Scientist: The target is the fungal large ribosomal subunit protein eL38: MAREITDIKQFLELTRRADVKTATVKINKKLNKAGKPFRQTKFKVRGSSSLYTLVINDAGKAKKLIQSLPPTLKVNRL

The starting design is an antibody Fv: VH: QVQLVQSGAEVKKPGASVKVSCKAFGYTFTSYVIHWVRQAPGQGLEWVGWIYPPSGYTRYAQKFQGRVTMTRDTSISTAYMELSRLRSDDTAVYYCARLPFGAGGDDDSWGQGTMVTVSS VL: DIQMTQSPSSVSASVGDRVTIACQASQYVSSFLNWYQQRPGKAPQLLIYKASNLYSGVPSRFSGSGSGTDFTLTINSLQPEDFATYYCQQAFLFPFTFGGGTKLEIK

A model of the two together, with the target as the first chain:
């Protein structure tokens, strides 16, 4: 089952679950409404029954989230 | 029993560097994060950073970024913390520790502490 | 950084008393809050992890509660060996900051 999470705090809680072993981080270059580039970071974690996705458009918040991930979590950067 | 044994006290001058070692016993060194925490005389605890021994992956509190380097040697189950460009306000006891961190490991073990004194 | 504010900064109590120590996070930390005891001249030791879980070997007179931003450590029936400084620490959002400590003194 796939599920989109919009709350960074909820996502961080998921990364602390014992059944969550891996995460994928992908950074995409996007254009905003004014045509200016920004970085979008997608985080994915897989639990025992679900895949959770968080999308962050703020590079600073994405960096802080990466720093807060458990170091035992295997992080695949794409 | 789980035990973390640290190197001995150090006296340094401002501008120097110090490297503190932390040797682990009684558990699988590569299964747990090692945290570094310091305590200035008469003060509270301050988190410095961590290292994950299998990968060598580190994170440092912003205050120490650029001055601290954490490494490890998995063949001898030893973690290291090096702090450069020392100032008098770096005078503290430096602890290595296994601390609870949300996923999996809820055990606790602290080294005995290493006093680092920085004086001119 | 998340500031962890402990109150009171010190407390004086008698053996047998019930003592309550508060810890407040400046931002949400879920239940990822730990409590430590530090006796004079010793390294800290874990008492409570994940807000309310009693660490192995810790006497049942210690308990923790709270979630989000407001947390409490309670010592029921204070004993002479409980004479120490107590610290909270959040383990949710980098960097994993400690409270300023609460010194517990026996009257």
């Amino acid at each position: 089952m796939a599920r989109e999470i919009t709350d960074i705090k909820q996502f961080l809680e998921l990364t602390r679950r014992a059944d969550v072993k891996t995460a994928t981080v992908k950074i995409n270059k996007k254009l905003n409404k004014a045509g200016k580039p920004f970085r979008q970071t997608k985080f994915k974690v897989r639990g025992s029954s679900s895949l959770y996705t968080l999308v962050i458009n703020d590079a600073g918040k994405a960096k802080k989230l990466i720093q807060s991930l458990p170091p035992t979590l295997k992080v695949n950067r794409l | 029993q789980v035990q973390l044994v640290q190197s001995g006290a150090e006296v340094k001058k401002p501008g120097a560097s110090v490297k503190v070692s932390c040797k682990a016993f009684g558990y699988t060194f590569t299964s747990y994060v090692i945290h570094w925490v310091r305590q200035a005389p008469g003060q509270g605890l301050e988190w410095v950073g961590w290292i994950y021994p299998p990968s060598g992956y580190t994170r440092y509190a912003q205050k120490f970024q650029g001055r601290v380097t954490m490494t490890r040697d998995t063949s001898i189950s030893t973690a290291y913390m090096e702090l450069s460009r020392l100032r008098s306000d770096d005078t503290a006891v430096y602890y290595c520790a296994r601390l609870p961190f949300g996923a999996g490991g809820d055990d606790d073990s602290w080294g005995q502490g290493t006093m680092v004194t920085v004086s001119s | 950084d998340i500031q962890m504010t402990q109150s009171p900064s010190s407390v004086s109590a008698s053996v047998g008393d019930r003592v309550t120590i508060a810890c407040q996070a400046s931002q949400y930390v879920s239940s990822f809050l730990n409590w430590y005891q530090q006796r004079p001249g010793k390294a800290p030791q874990l008492l409570i992890y994940k807000a309310s879980n009693l660490y192995s070997g810790v006497p049942s007179r210690f308990s923790g509660s709270g979630s989000g931003t407001d947390f409490t450590l309670t010592i029921n029936s204070l004993q002479p060996e409980d004479f120490a400084t107590y610290y909270c620490q959040q383990a949710f959002l980098f960097p994993f900051t400690f409270g300023g400590g609460t010194k517990l003194e026996i009257k």

How does it sit?

Colleague: The light chain lies along a target helix bearing Lys9, Leu12, Glu13 and Arg16, and reaches target Gln67 and Ser68. The heavy chain surrounds target Pro71, in a loop. Numbering runs sequentially along each chain rather than by an antibody scheme. All structures and binding outcomes here are computed predictions, not laboratory measurements.

Scientist: What about light-chain F32V, F92E and F94P? These phenylalanines touch the target at Arg16, the Lys9 helix, and Gln67 and Ser68, respectively.

Colleague: The variant ranks far worse than the start, with no reliable pose. Losing three rings probably strips away much of the light chain's packing.

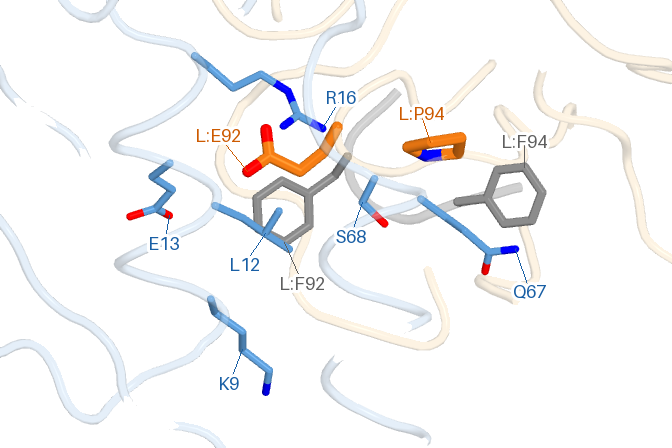
Light-chain F92E and F94P are overlaid on the earlier pose near target Leu12, Arg16 and Ser68, with old side chains gray, new ones orange and target residues blue. These views use one predicted model apiece and draw its polar contacts as dashes; the discussion ignores those that don't recur across predictions.

Scientist: And heavy-chain S55N, G102L and A103E? The serine has no lasting contact, the glycine grazes target Arg16, and the alanine meets target Arg16 and Pro70.

Colleague: It ranks about level, so the start remains the incumbent. The leucine rests against target Arg16 and Pro70, while the glutamate contacts Arg16 and Arg17, hydrogen-bonding to the former backbone to backbone. Packing lost elsewhere may offset these gains.

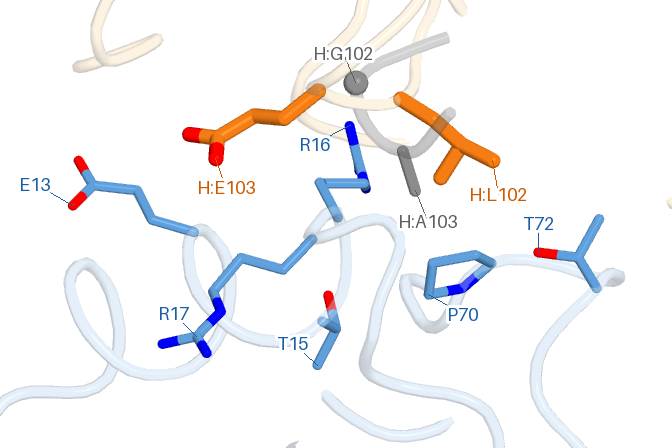
Heavy-chain A103E and G102L near target Arg16, Arg17 and Pro70, with the old binder overlaid on the new pose.

Scientist: What of heavy-chain R59T with light-chain F32N and F94L? The originals cover target Gln67, Arg16 and Ser68.

Colleague: That ranks far worse and cannot be placed with confidence. The smaller side chains may leave both helical patches poorly covered.

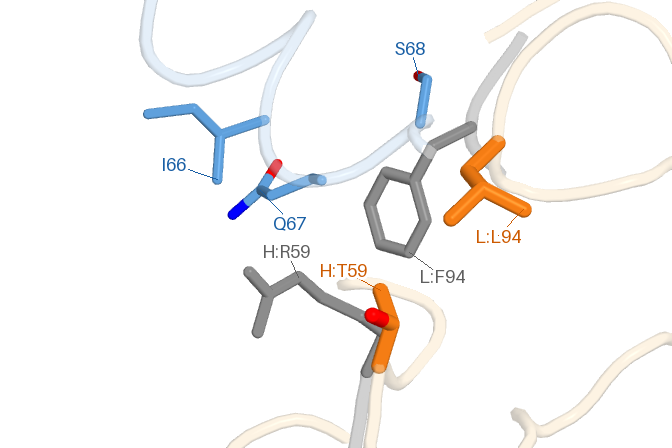
Light-chain F94L and heavy-chain R59T beside target Gln67 and Ser68.

Scientist: How about heavy-chain S31K, Y57R and A103E? The serine lacks steady contact, the tyrosine brushes target Ile66 and Pro71, and the alanine meets target Arg16 and Pro70.

Colleague: This ranks better and becomes the incumbent. The arginine hydrogen-bonds to target Pro71's backbone, and the glutamate lies against target Arg16 and Arg17, where negative charge plausibly suits. The lysine finds no regular partner. No single mutation can take the credit.

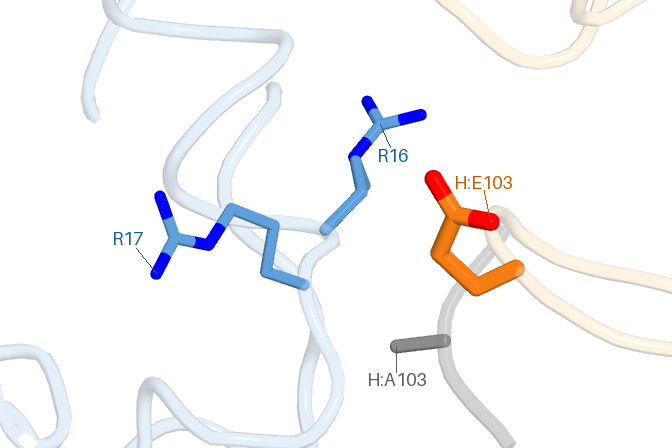
Heavy-chain A103E near target Arg16 and Arg17, with the old binder overlaid on the new pose.

Scientist: And heavy-chain V33F and W50Y with light-chain Y28W? Both heavy-chain residues touch target Pro71; the light-chain tyrosine touches target Lys9 and hydrogen-bonds to Glu13.

Colleague: It ranks far worse, without a dependable pose. Phenylalanine may crowd the proline's niche, and tryptophan lacks the tyrosine's hydroxyl.

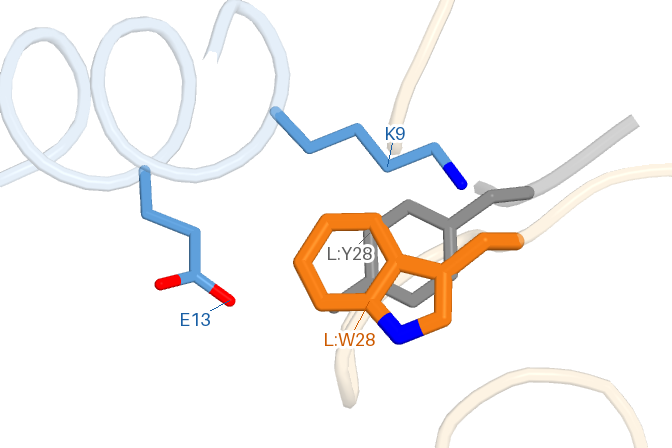
Light-chain Y28W beside target Lys9 and Glu13.

Scientist: What about heavy-chain V33I and F101Y with light-chain F32M? The originals touch target Pro71, target Arg16 plus Leu69 through Pro71, and target Arg16, respectively.

Colleague: The combination ranks worse. Isoleucine adds target Thr72, and tyrosine hydrogen-bonds to Arg16 but leaves Leu69 and Pro71. Methionine moves to target Glu13, which loses its bond to light-chain Tyr28. The new contacts apparently fail to replace the old.

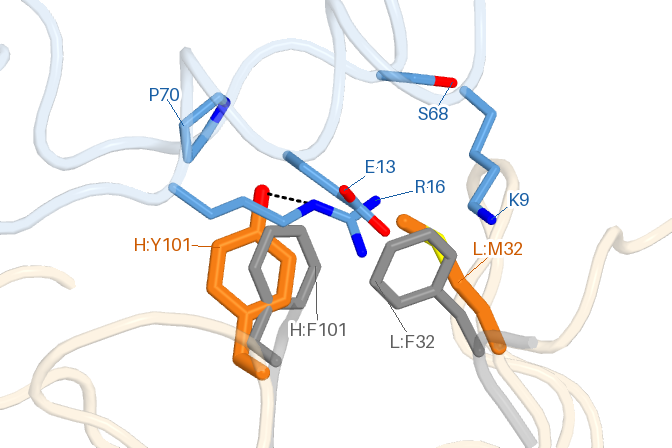
Heavy-chain F101Y and light-chain F32M near target Glu13, Arg16 and Pro70, with the old binder overlaid on the new pose.

Scientist: And light-chain Y28W, F32Y and F94N? The first residue holds target Lys9 and Glu13, the second Arg16; the third touches Gln67 and Ser68, with backbone hydrogen bonds to Lys64 and Ser68.

Colleague: Against the incumbent, it ranks worse. Tyrosine keeps target Arg16, but tryptophan touches Glu13 without bonding and asparagine only skims Gln67 and Ser68. Those losses may explain the drop.

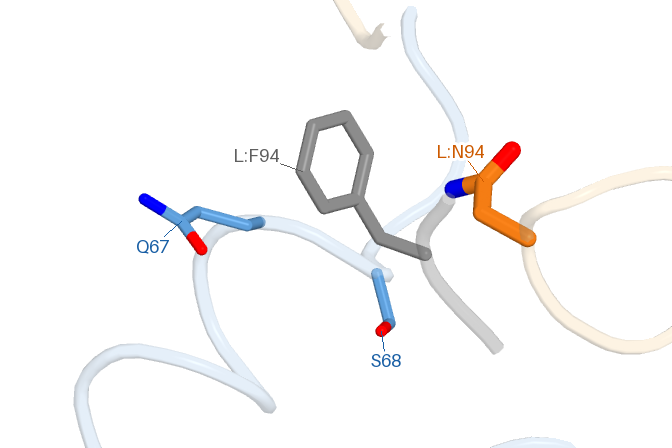
Light-chain F94N beside target Gln67 and Ser68.

Scientist: What of heavy-chain R57K and F101Y with light-chain F92N? The arginine bonds to target Pro71, the heavy-chain ring bridges target Arg16 and the proline loop, and the light-chain ring covers target Lys9, Leu12 and Glu13.

Colleague: This variant ranks far worse, and its placement is uncertain. Small, polar asparagine probably covers the helix poorly, though the other mutations may contribute.

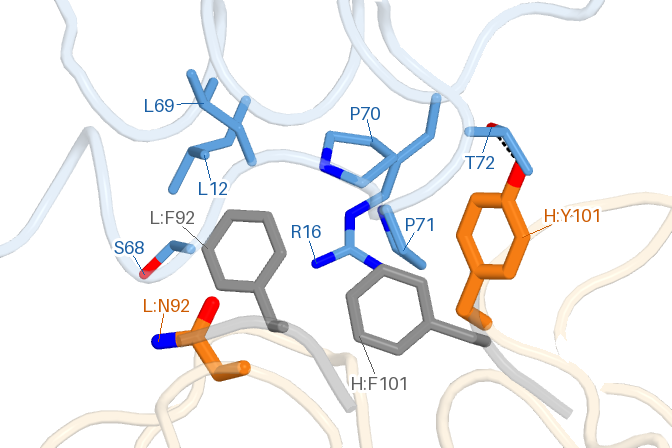
Heavy-chain F101Y and light-chain F92N near target Leu12, Arg16 and Pro71.

Scientist: How about heavy-chain G102L and D106I with light-chain A91Q? The glycine grazes target Arg16, the aspartate has no steady contact, and the alanine's backbone bonds to target Arg16.

Colleague: It ranks better, and all three carry forward. Glutamine keeps the backbone bond, leucine only brushes target Arg16, Pro70 and Pro71, and isoleucine stays unengaged. Some neighbouring packing disappears, so the contacts don't explain the gain.

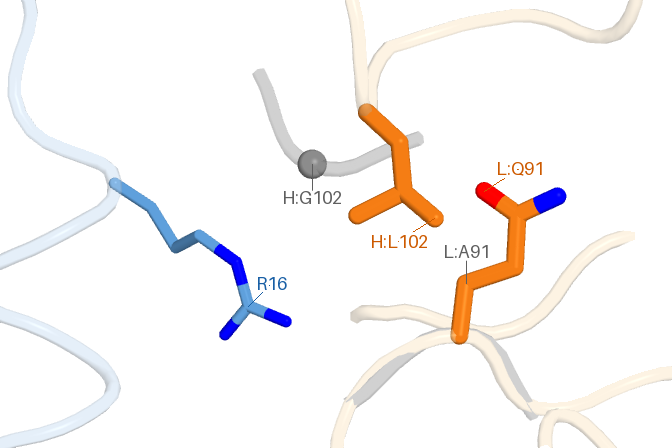
Heavy-chain G102L and light-chain A91Q near target Arg16, with the old binder overlaid on the new pose.

Scientist: And heavy-chain I34M and G105Q with light-chain F94W? Only the phenylalanine consistently touches the target, at Gln67 and Ser68.

Colleague: That ranks worse. Tryptophan bonds to target Gln67's backbone, while the other two remain unengaged. The pose shifts and heavy-chain Val33 leaves target Pro71, so the repositioning may cost more than it gains.

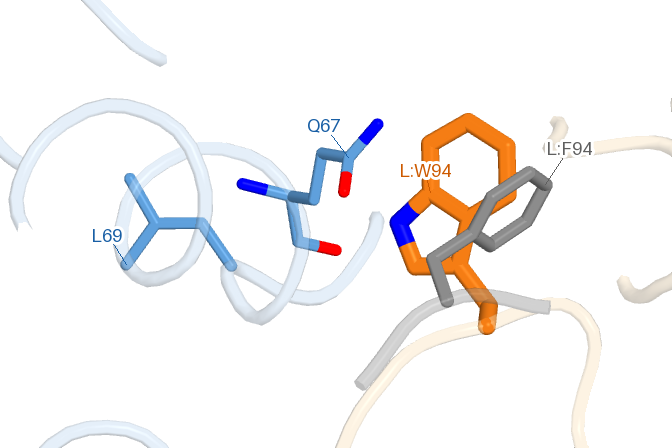
Light-chain F94W near target Gln67 and Leu69, with the old binder overlaid on the new pose.

Scientist: What if light-chain F94W, at target Gln67 and Ser68, accompanies heavy-chain Y32H and S55N, at positions without steady contacts?

Colleague: Then the design ranks far worse. Tryptophan touches and bonds to target Gln67, and asparagine grazes Pro71. Heavy-chain Arg59 loses its packing with target Gln67, as does light-chain Phe92 with target Glu13, though this hardly explains so large a fall.

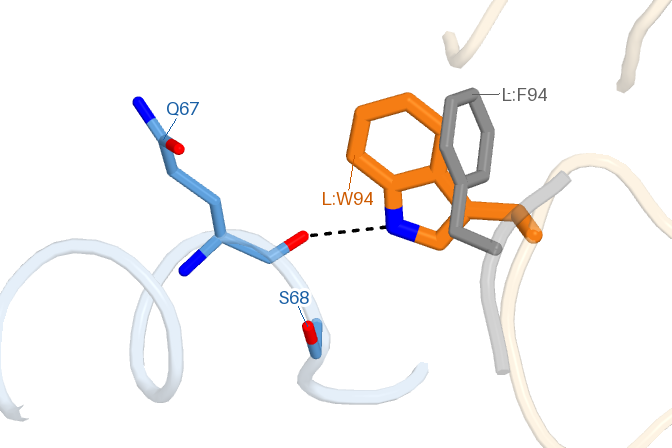
Light-chain F94W near target Gln67 and Ser68, with the old binder overlaid on the new pose.

Scientist: What about heavy-chain R59L with light-chain S30Q and L93D? The arginine touches target Gln67, the serine hydrogen-bonds to target Glu13, and the leucine meets target Lys64.

Colleague: They rank far worse, yielding no trustworthy pose. Glutamine may be too long for the serine's bond, and the other two mutations sharply alter charge.

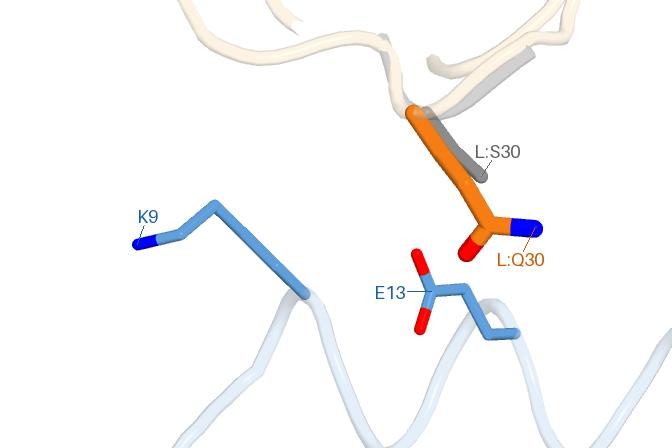
Light-chain S30Q overlaid on the earlier pose near target Lys9 and Glu13.

Scientist: And heavy-chain R59I with light-chain Y28F and L93D? The originals meet target Gln67, Lys9 and Glu13, and Lys64, respectively.

Colleague: This ranks far worse, with the pose unresolved. Phenylalanine has no hydroxyl for target Glu13, but removing the arginine and adding aspartate, as in the previous variant, could also be responsible.

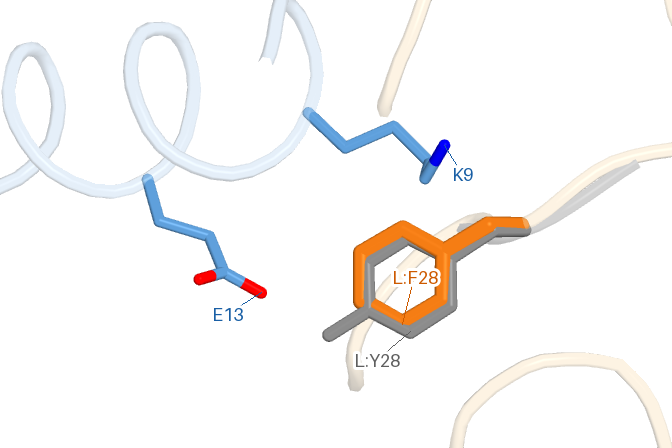
Light-chain Y28F overlaid on the earlier pose near target Lys9 and Glu13.

Scientist: How about heavy-chain L102T with light-chain F32N and L93Y? The first residue skims target Arg16, Pro70 and Pro71, the second lies against Arg16, and the third against Lys64.

Colleague: The variant ranks far worse. Tyrosine adds target Leu12, but threonine disengages, asparagine scarcely reaches target Arg16, and light-chain Gln91 loses its bond there. Loosening the enclosure around that arginine is the likely cost.

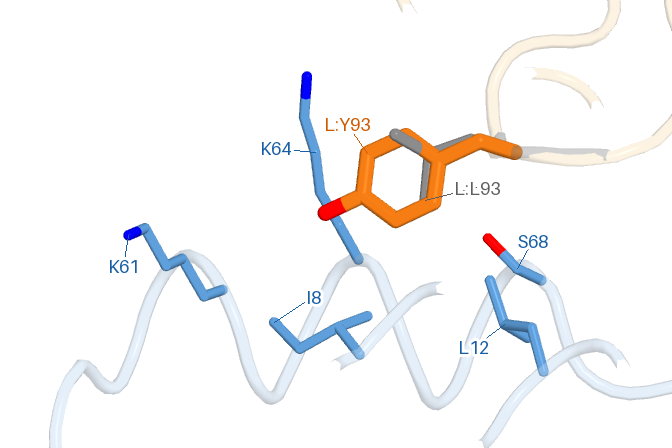
Light-chain L93Y near target Leu12, Lys64 and Ser68.

Scientist: And heavy-chain Y52Q with light-chain F94Y and F96N? The tyrosine rests on target Pro71; both phenylalanines meet target Gln67 and Ser68, the second only faintly.

Colleague: Together they rank far worse. Glutamine bonds to target Pro71's backbone, the new tyrosine retains only packing with Ser68, and asparagine loses contact. Polar groups seem poor substitutes for rings here.

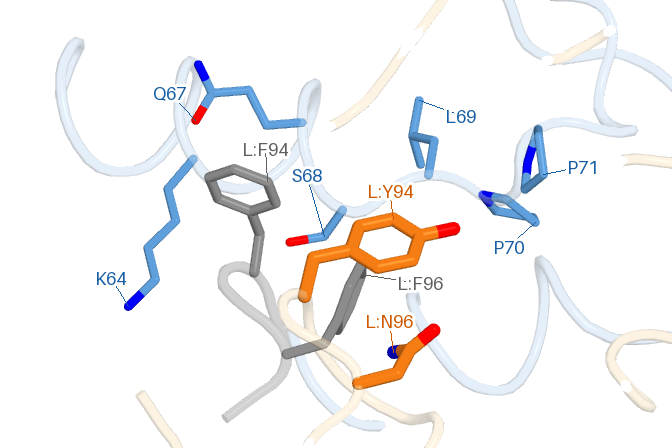
Light-chain F94Y and F96N near target Gln67, Ser68 and Pro71.

Scientist: What of heavy-chain R57S and R59H with light-chain F94G? The first arginine now just brushes target Pro71, the second touches Gln67, and the phenylalanine covers Gln67 and Ser68.

Colleague: It ranks far worse. Histidine keeps target Gln67, but serine disengages and glycine hardly reaches Ser68. Losing the ring and its residue's backbone bond plausibly contributes.

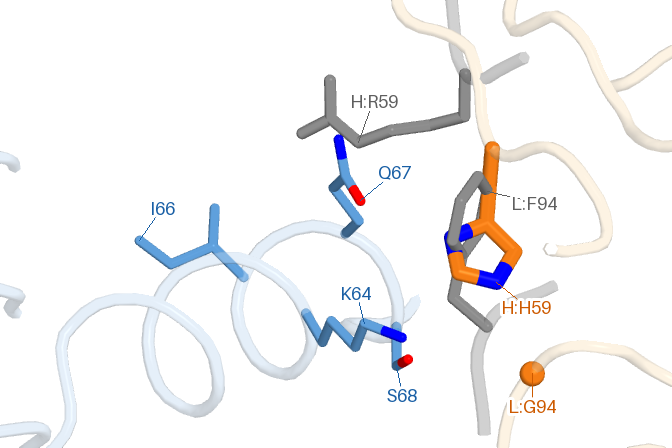
Light-chain F94G and heavy-chain R59H near target Gln67 and Ser68.

Scientist: And heavy-chain Y32H with light-chain Q91A and F94W? The tyrosine lacks steady contact, the glutamine's backbone bonds to target Arg16, and the phenylalanine covers target Gln67 and Ser68.

Colleague: This ranks better and takes over as incumbent. Histidine stays unengaged, alanine keeps the backbone bond, and tryptophan spans target Ser68 and Pro71. Heavy-chain Arg59 and Phe101 gain hydrogen bonds to target Gln67 and Arg16, respectively. Both earlier variants with this tryptophan retained light-chain Gln91, so alanine may make room for the ring, although their heavy chains also differ from this one.

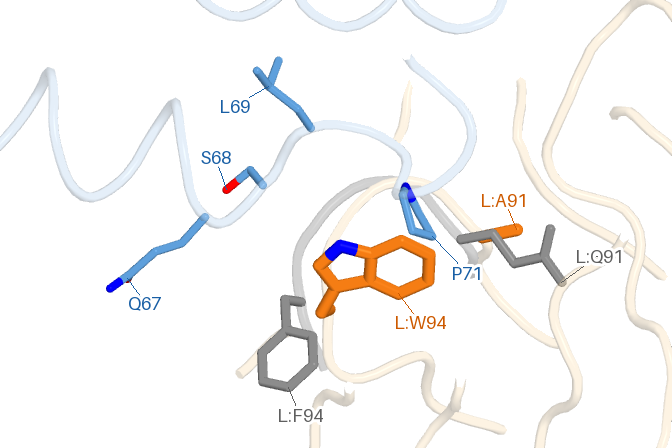
Light-chain F94W and Q91A near target Ser68 and Pro71, with the old binder overlaid on the new pose.

Scientist: What about heavy-chain Y52I and L102E with light-chain L93K? The tyrosine touches target Pro71 and Thr72, the heavy-chain leucine now rests on target Arg16 and Pro70, and the light-chain leucine grazes target Leu12, Arg16 and Ser68.

Colleague: That ranks far worse, with no convincing pose. Removing a ring and replacing both leucines with charges probably disrupts nonpolar packing.

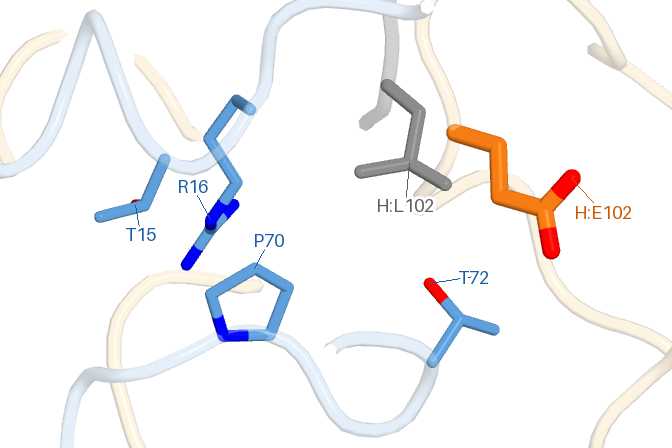
Heavy-chain L102E near target Arg16, Pro70 and Thr72.

Scientist: Which design is best overall?

Colleague: The incumbent, which ranks far better than the start and has a confidently predicted interface. It carries heavy-chain S31K, Y32H, Y57R, G102L, A103E and D106I, plus light-chain F94W: VH: QVQLVQSGAEVKKPGASVKVSCKAFGYTFTKHVIHWVRQAPGQGLEWVGWIYPPSGRTRYAQKFQGRVTMTRDTSISTAYMELSRLRSDDTAVYYCARLPFLEGGIDDSWGQGTMVTVSS VL: DIQMTQSPSSVSASVGDRVTIACQASQYVSSFLNWYQQRPGKAPQLLIYKASNLYSGVPSRFSGSGSGTDFTLTINSLQPEDFATYYCQQAFLWPFTFGGGTKLEIK

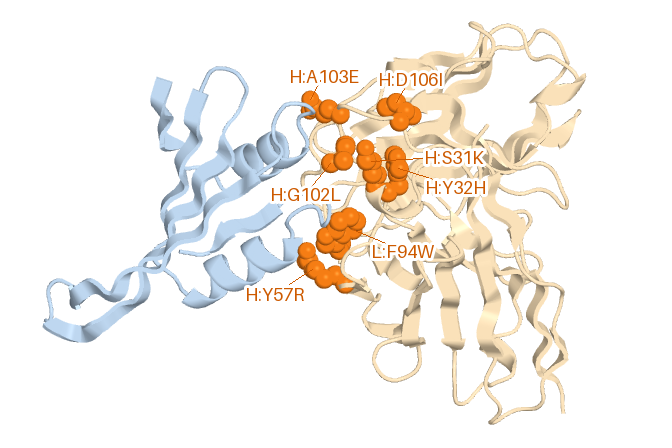
The final complex, with the target pale blue, the binder pale orange and side chains differing from the start as orange spheres.

Scientist: So what does this target want?

Colleague: The predictions favor enclosing target Arg16 with light-chain Phe32, heavy-chain Phe101 and Leu102, and backbone hydrogen bonds from light-chain Ala91 and Phe92. Acidic heavy-chain Glu103 sits alongside, reaching target Arg17. Around target Pro71 they favor nonpolar, mostly aromatic walls: heavy-chain Val33, Trp50, Tyr52 and Phe101, plus light-chain Trp94 when its surroundings suit.

They also favor light-chain Phe92's ring along the helix, hydroxyl-bearing light-chain Tyr28 and Ser30 at target Glu13, and long heavy-chain Arg59 at target Gln67. Because the mutations come in groups, these preferences are inferences. Still, the predictions argue against making the interface rings small or polar, replacing heavy-chain Arg59, or putting a charge in place of light-chain Leu93.